Q: Which surface of the target, human signal-regulatory protein delta, does this 63-residue minibinder cover?

The target sequence is FHVQQTEMSQTVSTGESIILSCSVPNTLPNGPVLWFKGTGPNRKLIYNFKQGNFPRVKEIGDTTKPGNTDFSTRIREISLADAGTYYCVKFIKGRAIKEYQSGRGTQVFVTEQNPRPPKNRPAGRAGSRAHHDAHTCLSALPERNSTNYFVQPCCCLRLLGLTGLLSK

The starting binder is MSDEDEYEILQFMQNPGRNFTFLSVVEHKDYIERRYRAPSGRVYVVRQDKQGRLEQMRPEDAQ

Here is the predicted structure of the unmutated complex.
Amino acid sequence: FHVQQTEMSQTVSTGESIILSCSVPNTLPNGPVLWFKGTGPNRKLIYNFKQGNFPRVKEIGDTTKPGNTDFSTRIREISLADAGTYYCVKFIKGRAIKEYQSGRGTQVFVTEQNPRPPKNRPAGRAGSRAHHDAHTCLSALPERNSTNYFVQPCCCLRLLGLTGLLSK
Amino acid sequence: MSDEDEYEILQFMQNPGRNFTFLSVVEHKDYIERRYRAPSGRVYVVRQDKQGRLEQMRPEDAQ
Repeated sequence: FHVQQTEMSQTVSTGESIILSCSVPNTLPNGPVLWFKGTGPNRKLIYNFKQGNFPRVKEIGDTTKPGNTDFSTRIREISLADAGTYYCVKFIKGRAIKEYQSGRGTQVFVTEQNPRPPKNRPAGRAGSRAHHDAHTCLSALPERNSTNYFVQPCCCLRLLGLTGLLSK
Repeated sequence: MSDEDEYEILQFMQNPGRNFTFLSVVEHKDYIERRYRAPSGRVYVVRQDKQGRLEQMRPEDAQ
């Protein structure tokens, strides 16, 4: 009785969609099923069947049906950044929400459908935007790794560096 | 736990820096506990192991 991801790997071209398969026995304790990319503290939530906004991701079947075991999902508009390993994870709900069991993962390889030709010349103007880069901190919400912690304002990274060593 | 608690916990899992306010952190021998205030005003306790993996999350007043 365990979470099953039957395919260990899949290959998909940029711009296309991929289906990630997951079966969760309906005999497991009550709780939500979530999709993640990666493991550990920095894993990224990819899909939640009950709530949230995930513009490129959608379930395949009717997950509201009683006794449903199918938690497969489709990711559309694949890009090279989507490469990686995806995990279907069952949580249990009681006095706390706790991770119960993860599938073994499906590794996604992405091929570029139409590789870009090398740039042979930049006819553009000499843009002197040396200064526009100050958004280091602005992608400030880089990690809202909901499964981890880390949730620190990016601007205090010095102390976080020490804390980050501790949380390792 | 209630459906409202579950909803907020899952919102935290999607986007912990959004609308949740860090309150405190306490290090124990085998785990780390952090507390956050949700937009509703409720407080949640996040427990993680020493490698940083989330172990559980619950409302502070859960029983």

A: It covers a patch of strands and adjoining loops. The binder's first helix lies across the target's hydrophobic Leu34, Phe91 and Ile97 and reaches its Lys50 and Lys93, while the binder's fourth strand runs alongside target Ala96 to Lys98. All structures and binding effects here are computed from modelled interfaces, with nothing measured. Each trial is compared with the best design so far, called the reference.

Q: What does Y7P do in the helix?

A: It comes out behind in the prediction. Proline keeps the backbone hydrogen bond to target Gln51 but loses the tyrosine's packing there. The binder shifts, and its N-terminus gives up a hydrogen bond to target Gly94 and a salt bridge to Lys93.

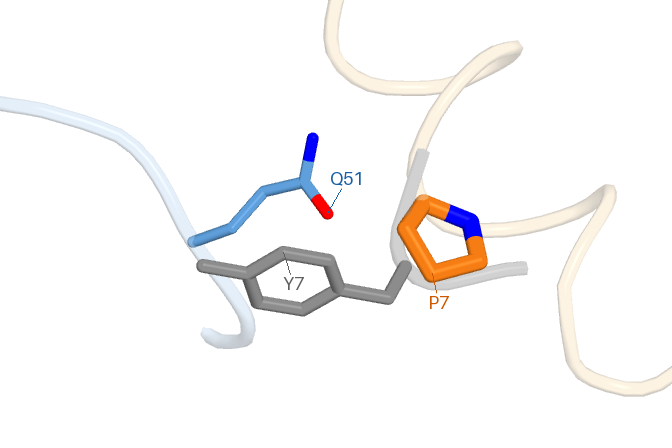
Y7P beside target Gln51, with the old side chain gray, the new one orange and target residues blue. Throughout, dashed lines are the polar contacts of just the one model drawn; some don't hold up in repeat predictions, and the text doesn't count them.

Q: How about M1L, R34V, K50Y and E55W together?

A: The set is predicted to be neutral and is not kept. Binder Leu1 retains most of methionine's contacts, Tyr50 reaches target Leu165 and Leu166, and Val34 stays off the interface. Binder Trp55 rests against target Ile97 and bonds to the Glu99 backbone. Binder Tyr7 loses target Gln51, however, so gains and losses may cancel.

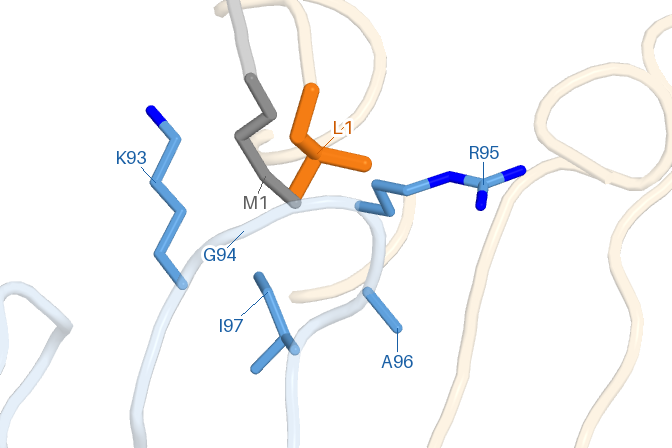
M1L with target Lys93 through Ile97.

Q: And R58D, just past the fourth strand?

A: That is a large predicted loss. Binder Arg58 lies against target Ala96, and with aspartate the binder has no reliable placement. Either the shorter reach or the reversed charge could be responsible.

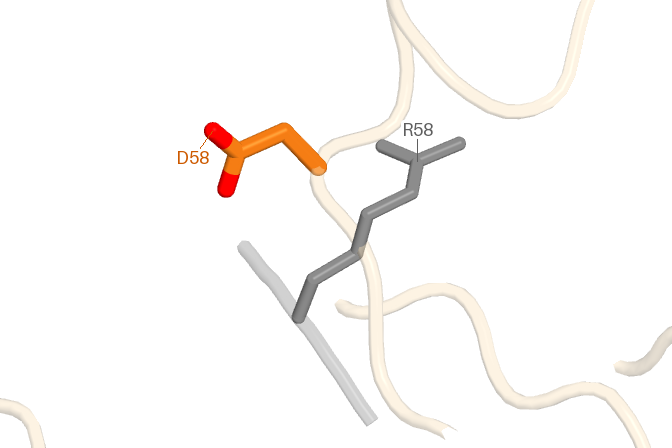
R58D, with the old binder laid onto the new pose.

Q: What happens with M13Y, in the helix?

A: It is predicted to bind far more weakly. Binder Met13 meets target Phe91, whereas the tyrosine variant's position is uncertain. A rigid ring with a polar tip may fit poorly where a flexible, nonpolar chain sits.

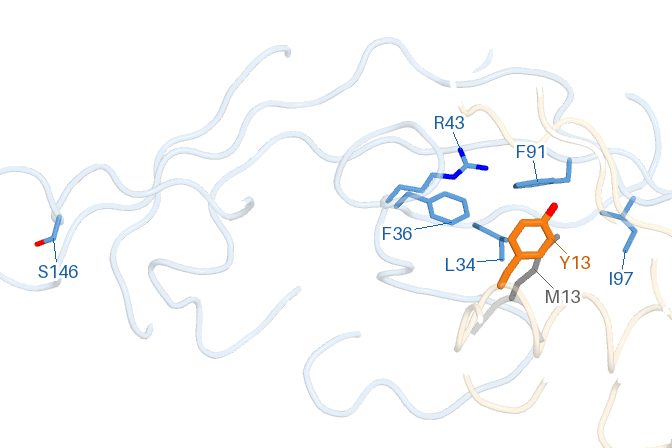
M13Y among target Leu34, Phe36, Phe91 and Ile97.

Q: What about M1D, at the N-terminus?

A: It comes out far behind in the prediction. Binder Met1 touches target Lys93, Ala96 and Ile97, and aspartate leaves no trustworthy arrangement. Since leucine is tolerated in the earlier combination, this spot probably suits a hydrophobic side chain.

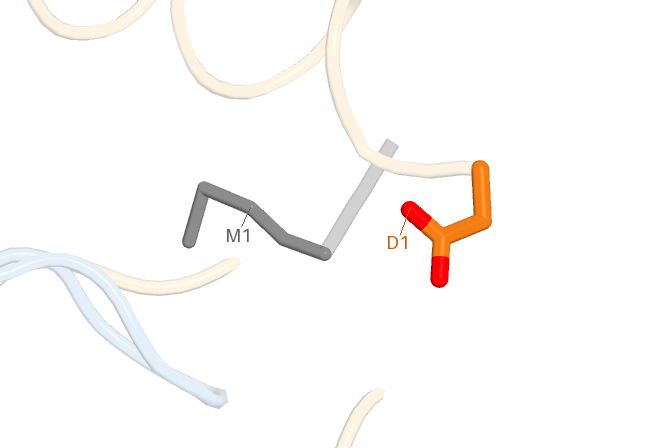
M1D, with the earlier binder superimposed on the new pose.

Q: How does D3E fare in the same loop?

A: Predicted binding is about unchanged, so the reference stays. Binder Asp3's salt bridge to target Lys93 disappears, as does the one from binder Glu6 to target Lys50. Neither seems essential here, perhaps because water competes well for surface charges.

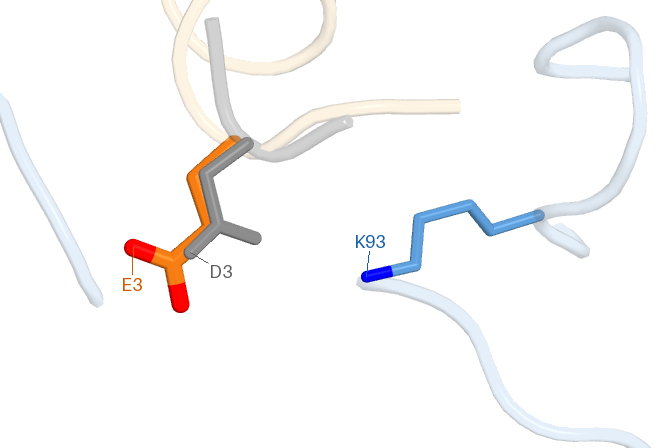
D3E with target Lys93.

Q: And M57P, in the fourth strand?

A: It is predicted to be strongly deleterious. Binder Met57 shares a backbone hydrogen bond with target Ile97, and the variant cannot be placed with confidence. Proline lacks an amide hydrogen and constrains the backbone, so it probably disrupts the strand pairing.

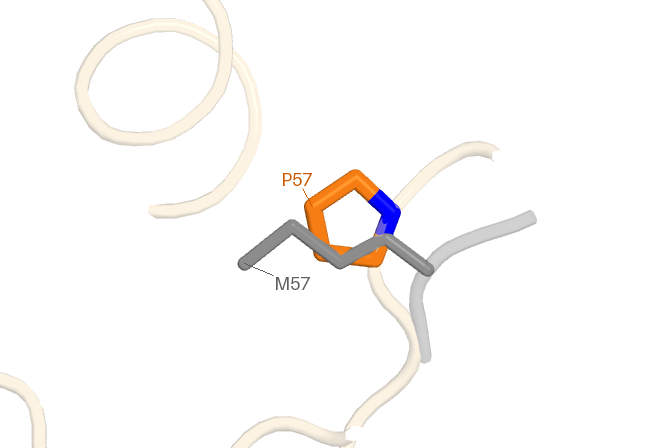
M57P, with the old binder overlaid on the new pose.

Q: What does I9M do in the helix?

A: This variant is expected to be a much weaker binder. Binder Ile9 sits against target Ile97, but with methionine the docking becomes uncertain. Both side chains are hydrophobic, which suggests that shape matters.

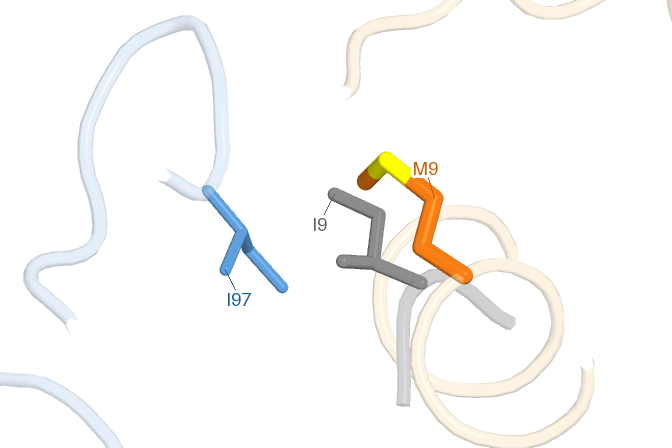
I9M with target Ile97.

Q: What about R53Q, in the fourth strand?

A: It brings a large predicted gain and becomes the reference. Binder Arg53 has no consistent partner, whereas glutamine hydrogen-bonds to the backbone of target Gly40 and nestles against Gly40 and Pro41. A neutral amide may suit that loop, although the whole binder also shifts.

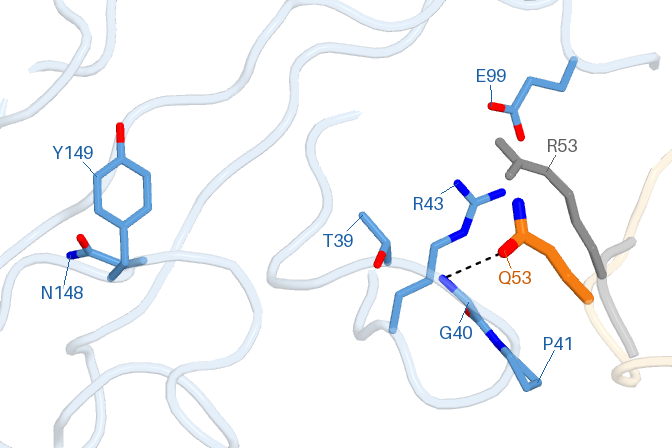
R53Q near target Gly40, Pro41, Arg43 and Glu99.

Q: How do L10F, P16N, Q53R and Q56I fare together?

A: They come out slightly ahead in the prediction and are kept, including the return to arginine. Binder Phe10 trades leucine's contacts with target Leu34 and Asn48 for Pro32, Gln51 and Ile97, retaining Lys50. Binder Asn16 grazes target Arg43, and binder Arg53 now meets target Glu99.

The strand pairing also slides: the backbone bonds to target Glu99 and Ile97 pass from binder Glu55 and Met57 to Leu54 and Ile56. That may explain why glutamine is now dispensable, but no single mutation can take the credit.

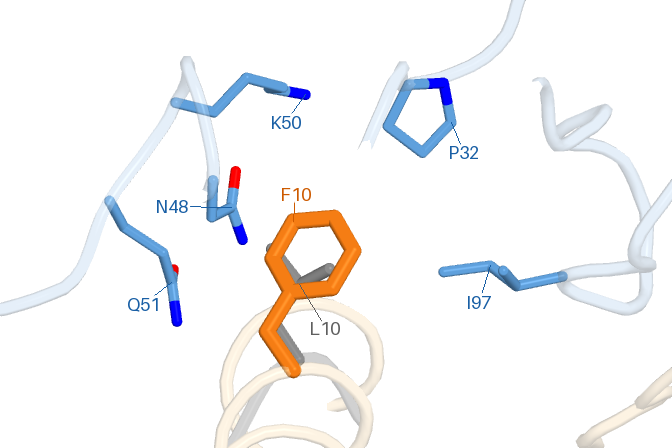
L10F with target Pro32, Asn48, Lys50, Gln51 and Ile97, the old binder laid onto the new pose.

Q: What about Y7P with N15D and Q48E?

A: This design is predicted to bind slightly more tightly and becomes the reference. Binder Pro7 makes a backbone hydrogen bond to target Gln51 in place of tyrosine's packing. Binder Asp15 has no regular partner, and Glu48, like the glutamine before it, only brushes target Pro41. These contacts explain little. Y7P alone is a predicted loss in the starting design, so its companions or the altered pose may matter.

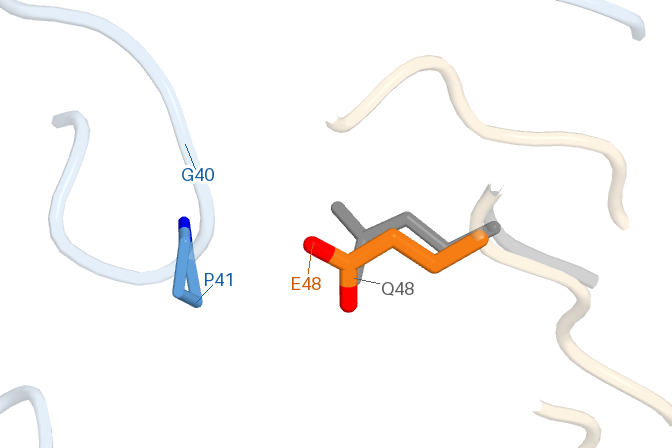
Q48E beside target Gly40 and Pro41.

Q: And I9L?

A: It comes out far behind in the prediction. Leucine still touches target Ile97, but the pose shifts and binder Met1 and Glu6 both lose that residue. Together with I9M, this suggests that isoleucine's branching close to the backbone helps seat the helix.

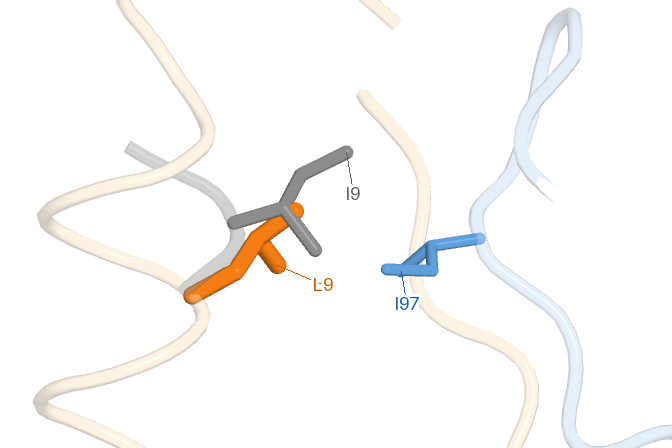
I9L with target Ile97.

Q: What happens when I9M joins M13L and R18Y?

A: The result is a large predicted loss. Binder Met9 keeps target Ile97, while binder Leu13 keeps target Phe91 and exchanges Leu34 for Ile97. Binder Tyr18 gains a backbone hydrogen bond to target Lys168, but binder Glu6 loses target Lys50 and Ile97. Replacing Ile9 is a plausible cause, though this trial does not isolate it.

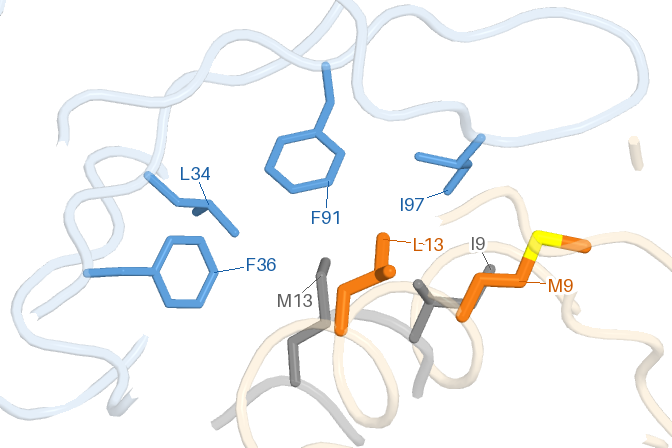
M13L and I9M among target Leu34, Phe36, Phe91 and Ile97.

Q: How about N16W, R18Q, F22V and E48V?

A: They come out level in the prediction and are not carried forward. Binder Trp16 bonds to the backbone of target Arg43, and binder Trp16, Gln18 and Val22 reach the target's C-terminal end, Leu166 to Lys168. Binder Val48 has no lasting contact. The additions may be worth little, or be offset as binder Glu6 loses target Ile97 and binder Phe10 loses target Asn48.

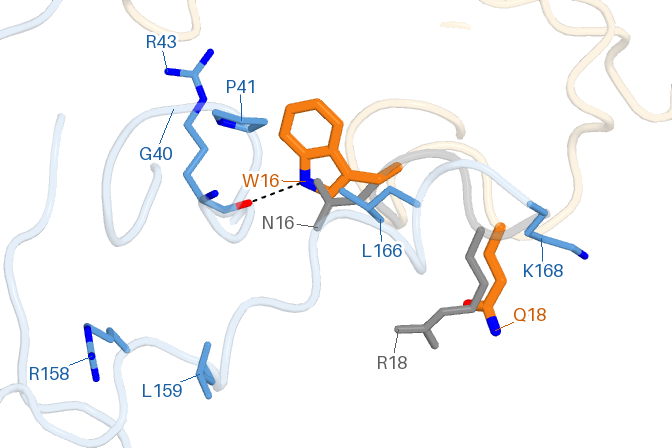
N16W and R18Q with target Pro41, Arg43, Leu166 and Lys168.

Q: And F10L, R53Y and E55Y?

A: That combination is predicted to bind much more weakly. Binder Leu10 keeps target Pro32 and gains Leu34 but gives up Asn48, Lys50 and Gln51. Binder Tyr53 still meets target Glu99, while binder Tyr55 holds target Lys98 without Ala96. Binder Leu54 loses its hydrogen bonds to target Glu99, so disturbed strand pairing may contribute.

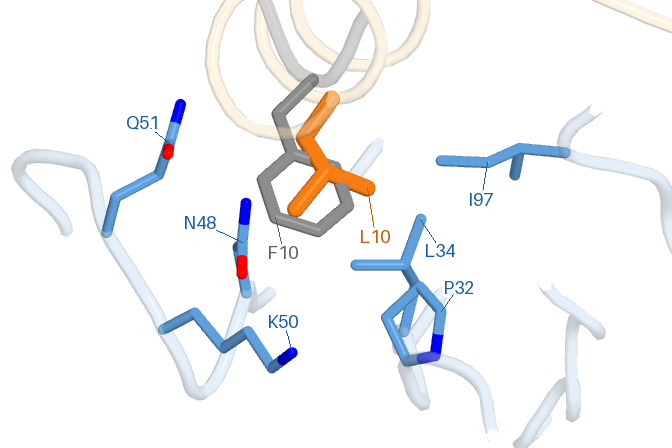
F10L among target Pro32, Leu34, Asn48, Lys50 and Gln51.

Q: What does V25K do in the first strand?

A: It is predicted to be slightly beneficial and joins the reference. Neither valine nor lysine touches the target consistently, so the contacts do not explain the gain.

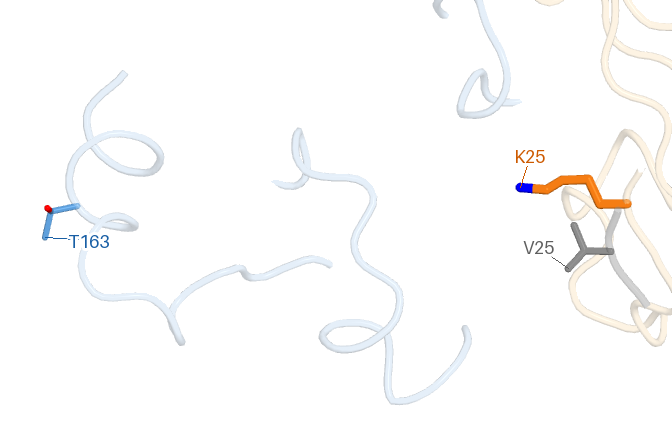
V25K with target Thr163.

Q: And R18T, in the loop after the helix?

A: It is predicted to be neutral, so binder Arg18 stays. Arginine has no steady partner and threonine merely skims target Ser146, as fits a peripheral position. Binder Asp3 regains its salt bridge to target Lys93 without evident benefit.

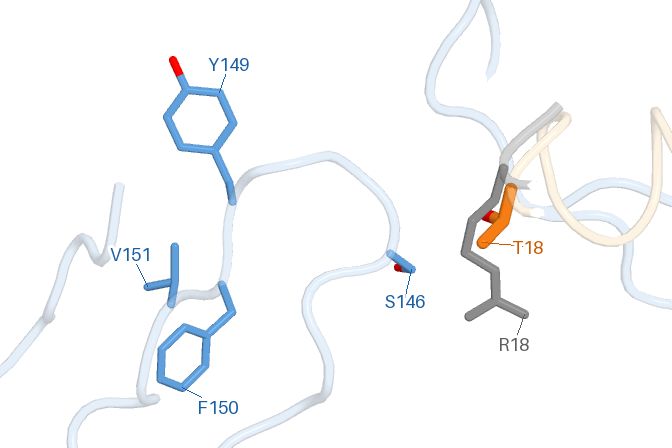
R18T near target Ser146, Tyr149, Phe150 and Val151.

Q: What about Q14K, in the helix?

A: The variant is expected to be a far weaker binder. Lysine keeps glutamine's packing against target Leu45 and Phe54 and adds a hydrogen bond to the Asn53 backbone. However, binder Glu6 and Phe10 lose target Lys50, and binder Pro7 loses its bond to target Gln51. The longer, positively charged chain may unsettle the helix along this loop.

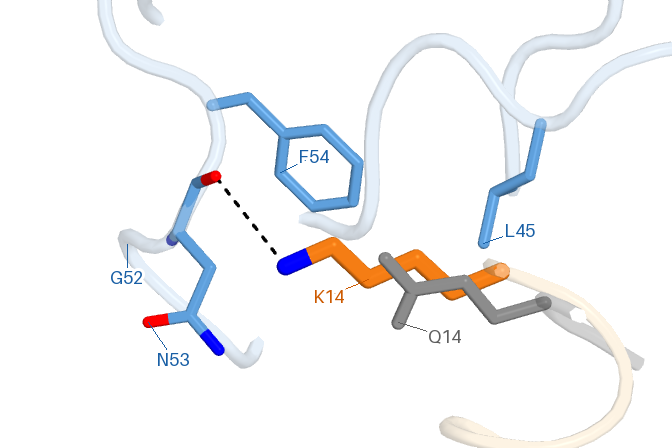
Q14K with target Leu45, Gly52, Asn53 and Phe54.

Q: How do P7N, F10L, E48L and E55Q fare?

A: Predicted binding is about the same, and the reference stands. Binder Asn7 keeps the backbone bond to target Gln51 and adds packing there, while binder Leu10 holds target Leu34 and Lys50. Binder Leu48 sits clear of the target, and Gln55 preserves the contacts with target Ala96 and Lys98. Leucine is thus tolerated at position 10 here, which casts suspicion on the tyrosines in the earlier F10L combination.

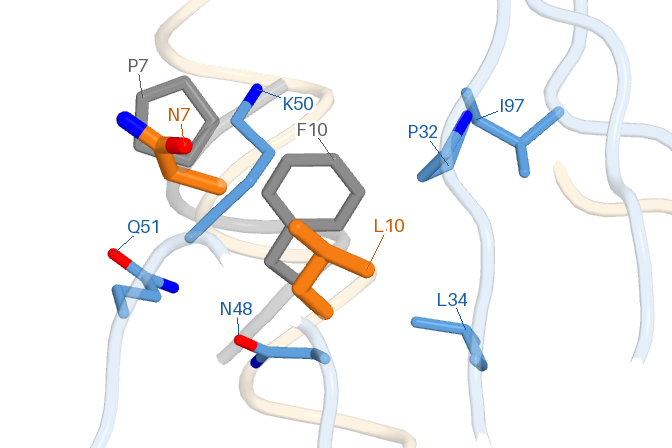
F10L and P7N with target Pro32, Leu34, Lys50 and Gln51.

Q: Which design is best overall?

A: The best is the reference that V25K completes: MSDEDEPEIFQFMQDNGRNFTFLSKVEHKDYIERRYRAPSGRVYVVREDKQGRLEIMRPEDAQ

It carries Y7P, L10F, N15D, P16N, V25K, Q48E and Q56I, with position 53 back to arginine. It is predicted to bind far more tightly than the start, and its interface is modelled with confidence.

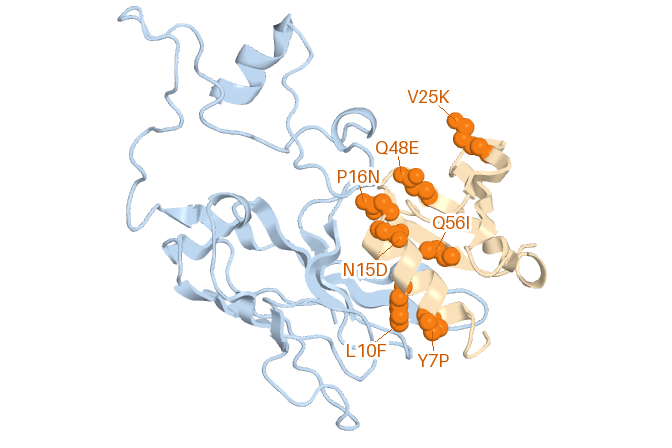
The final complex, with the target pale blue, the binder pale orange and side chains that differ from the start as orange spheres.

Q: What does this target want from a binder?

A: The predictions favor closely fitted hydrophobic side chains from the binder: isoleucine at 9 against target Ile97, methionine at 13 against target Leu34 and Phe91, and methionine or perhaps leucine at 1. Along the helix, binder Glu6 pairs with target Lys50 and Lys93, Phe10 or in some settings leucine lies by target Lys50, and neutral Gln14 covers target Leu45 and Phe54.

They also favor an intact fourth strand, with binder Leu54 and Ile56 bonding through their backbones to target Glu99 and Ile97. The choice at binder position 53 appears to depend on the pose, with glutamine reaching target Gly40 in one and arginine meeting target Glu99 in another.

In the binder, the predictions argue against aspartate at 1 or 58, leucine or methionine at 9, tyrosine at 13, lysine at 14 and proline at 57, and less certainly against paired tyrosines at 53 and 55. Extra contacts with the target's C-terminal end bring no clear predicted gain, so preserving the helix fit and the strand pairing comes first.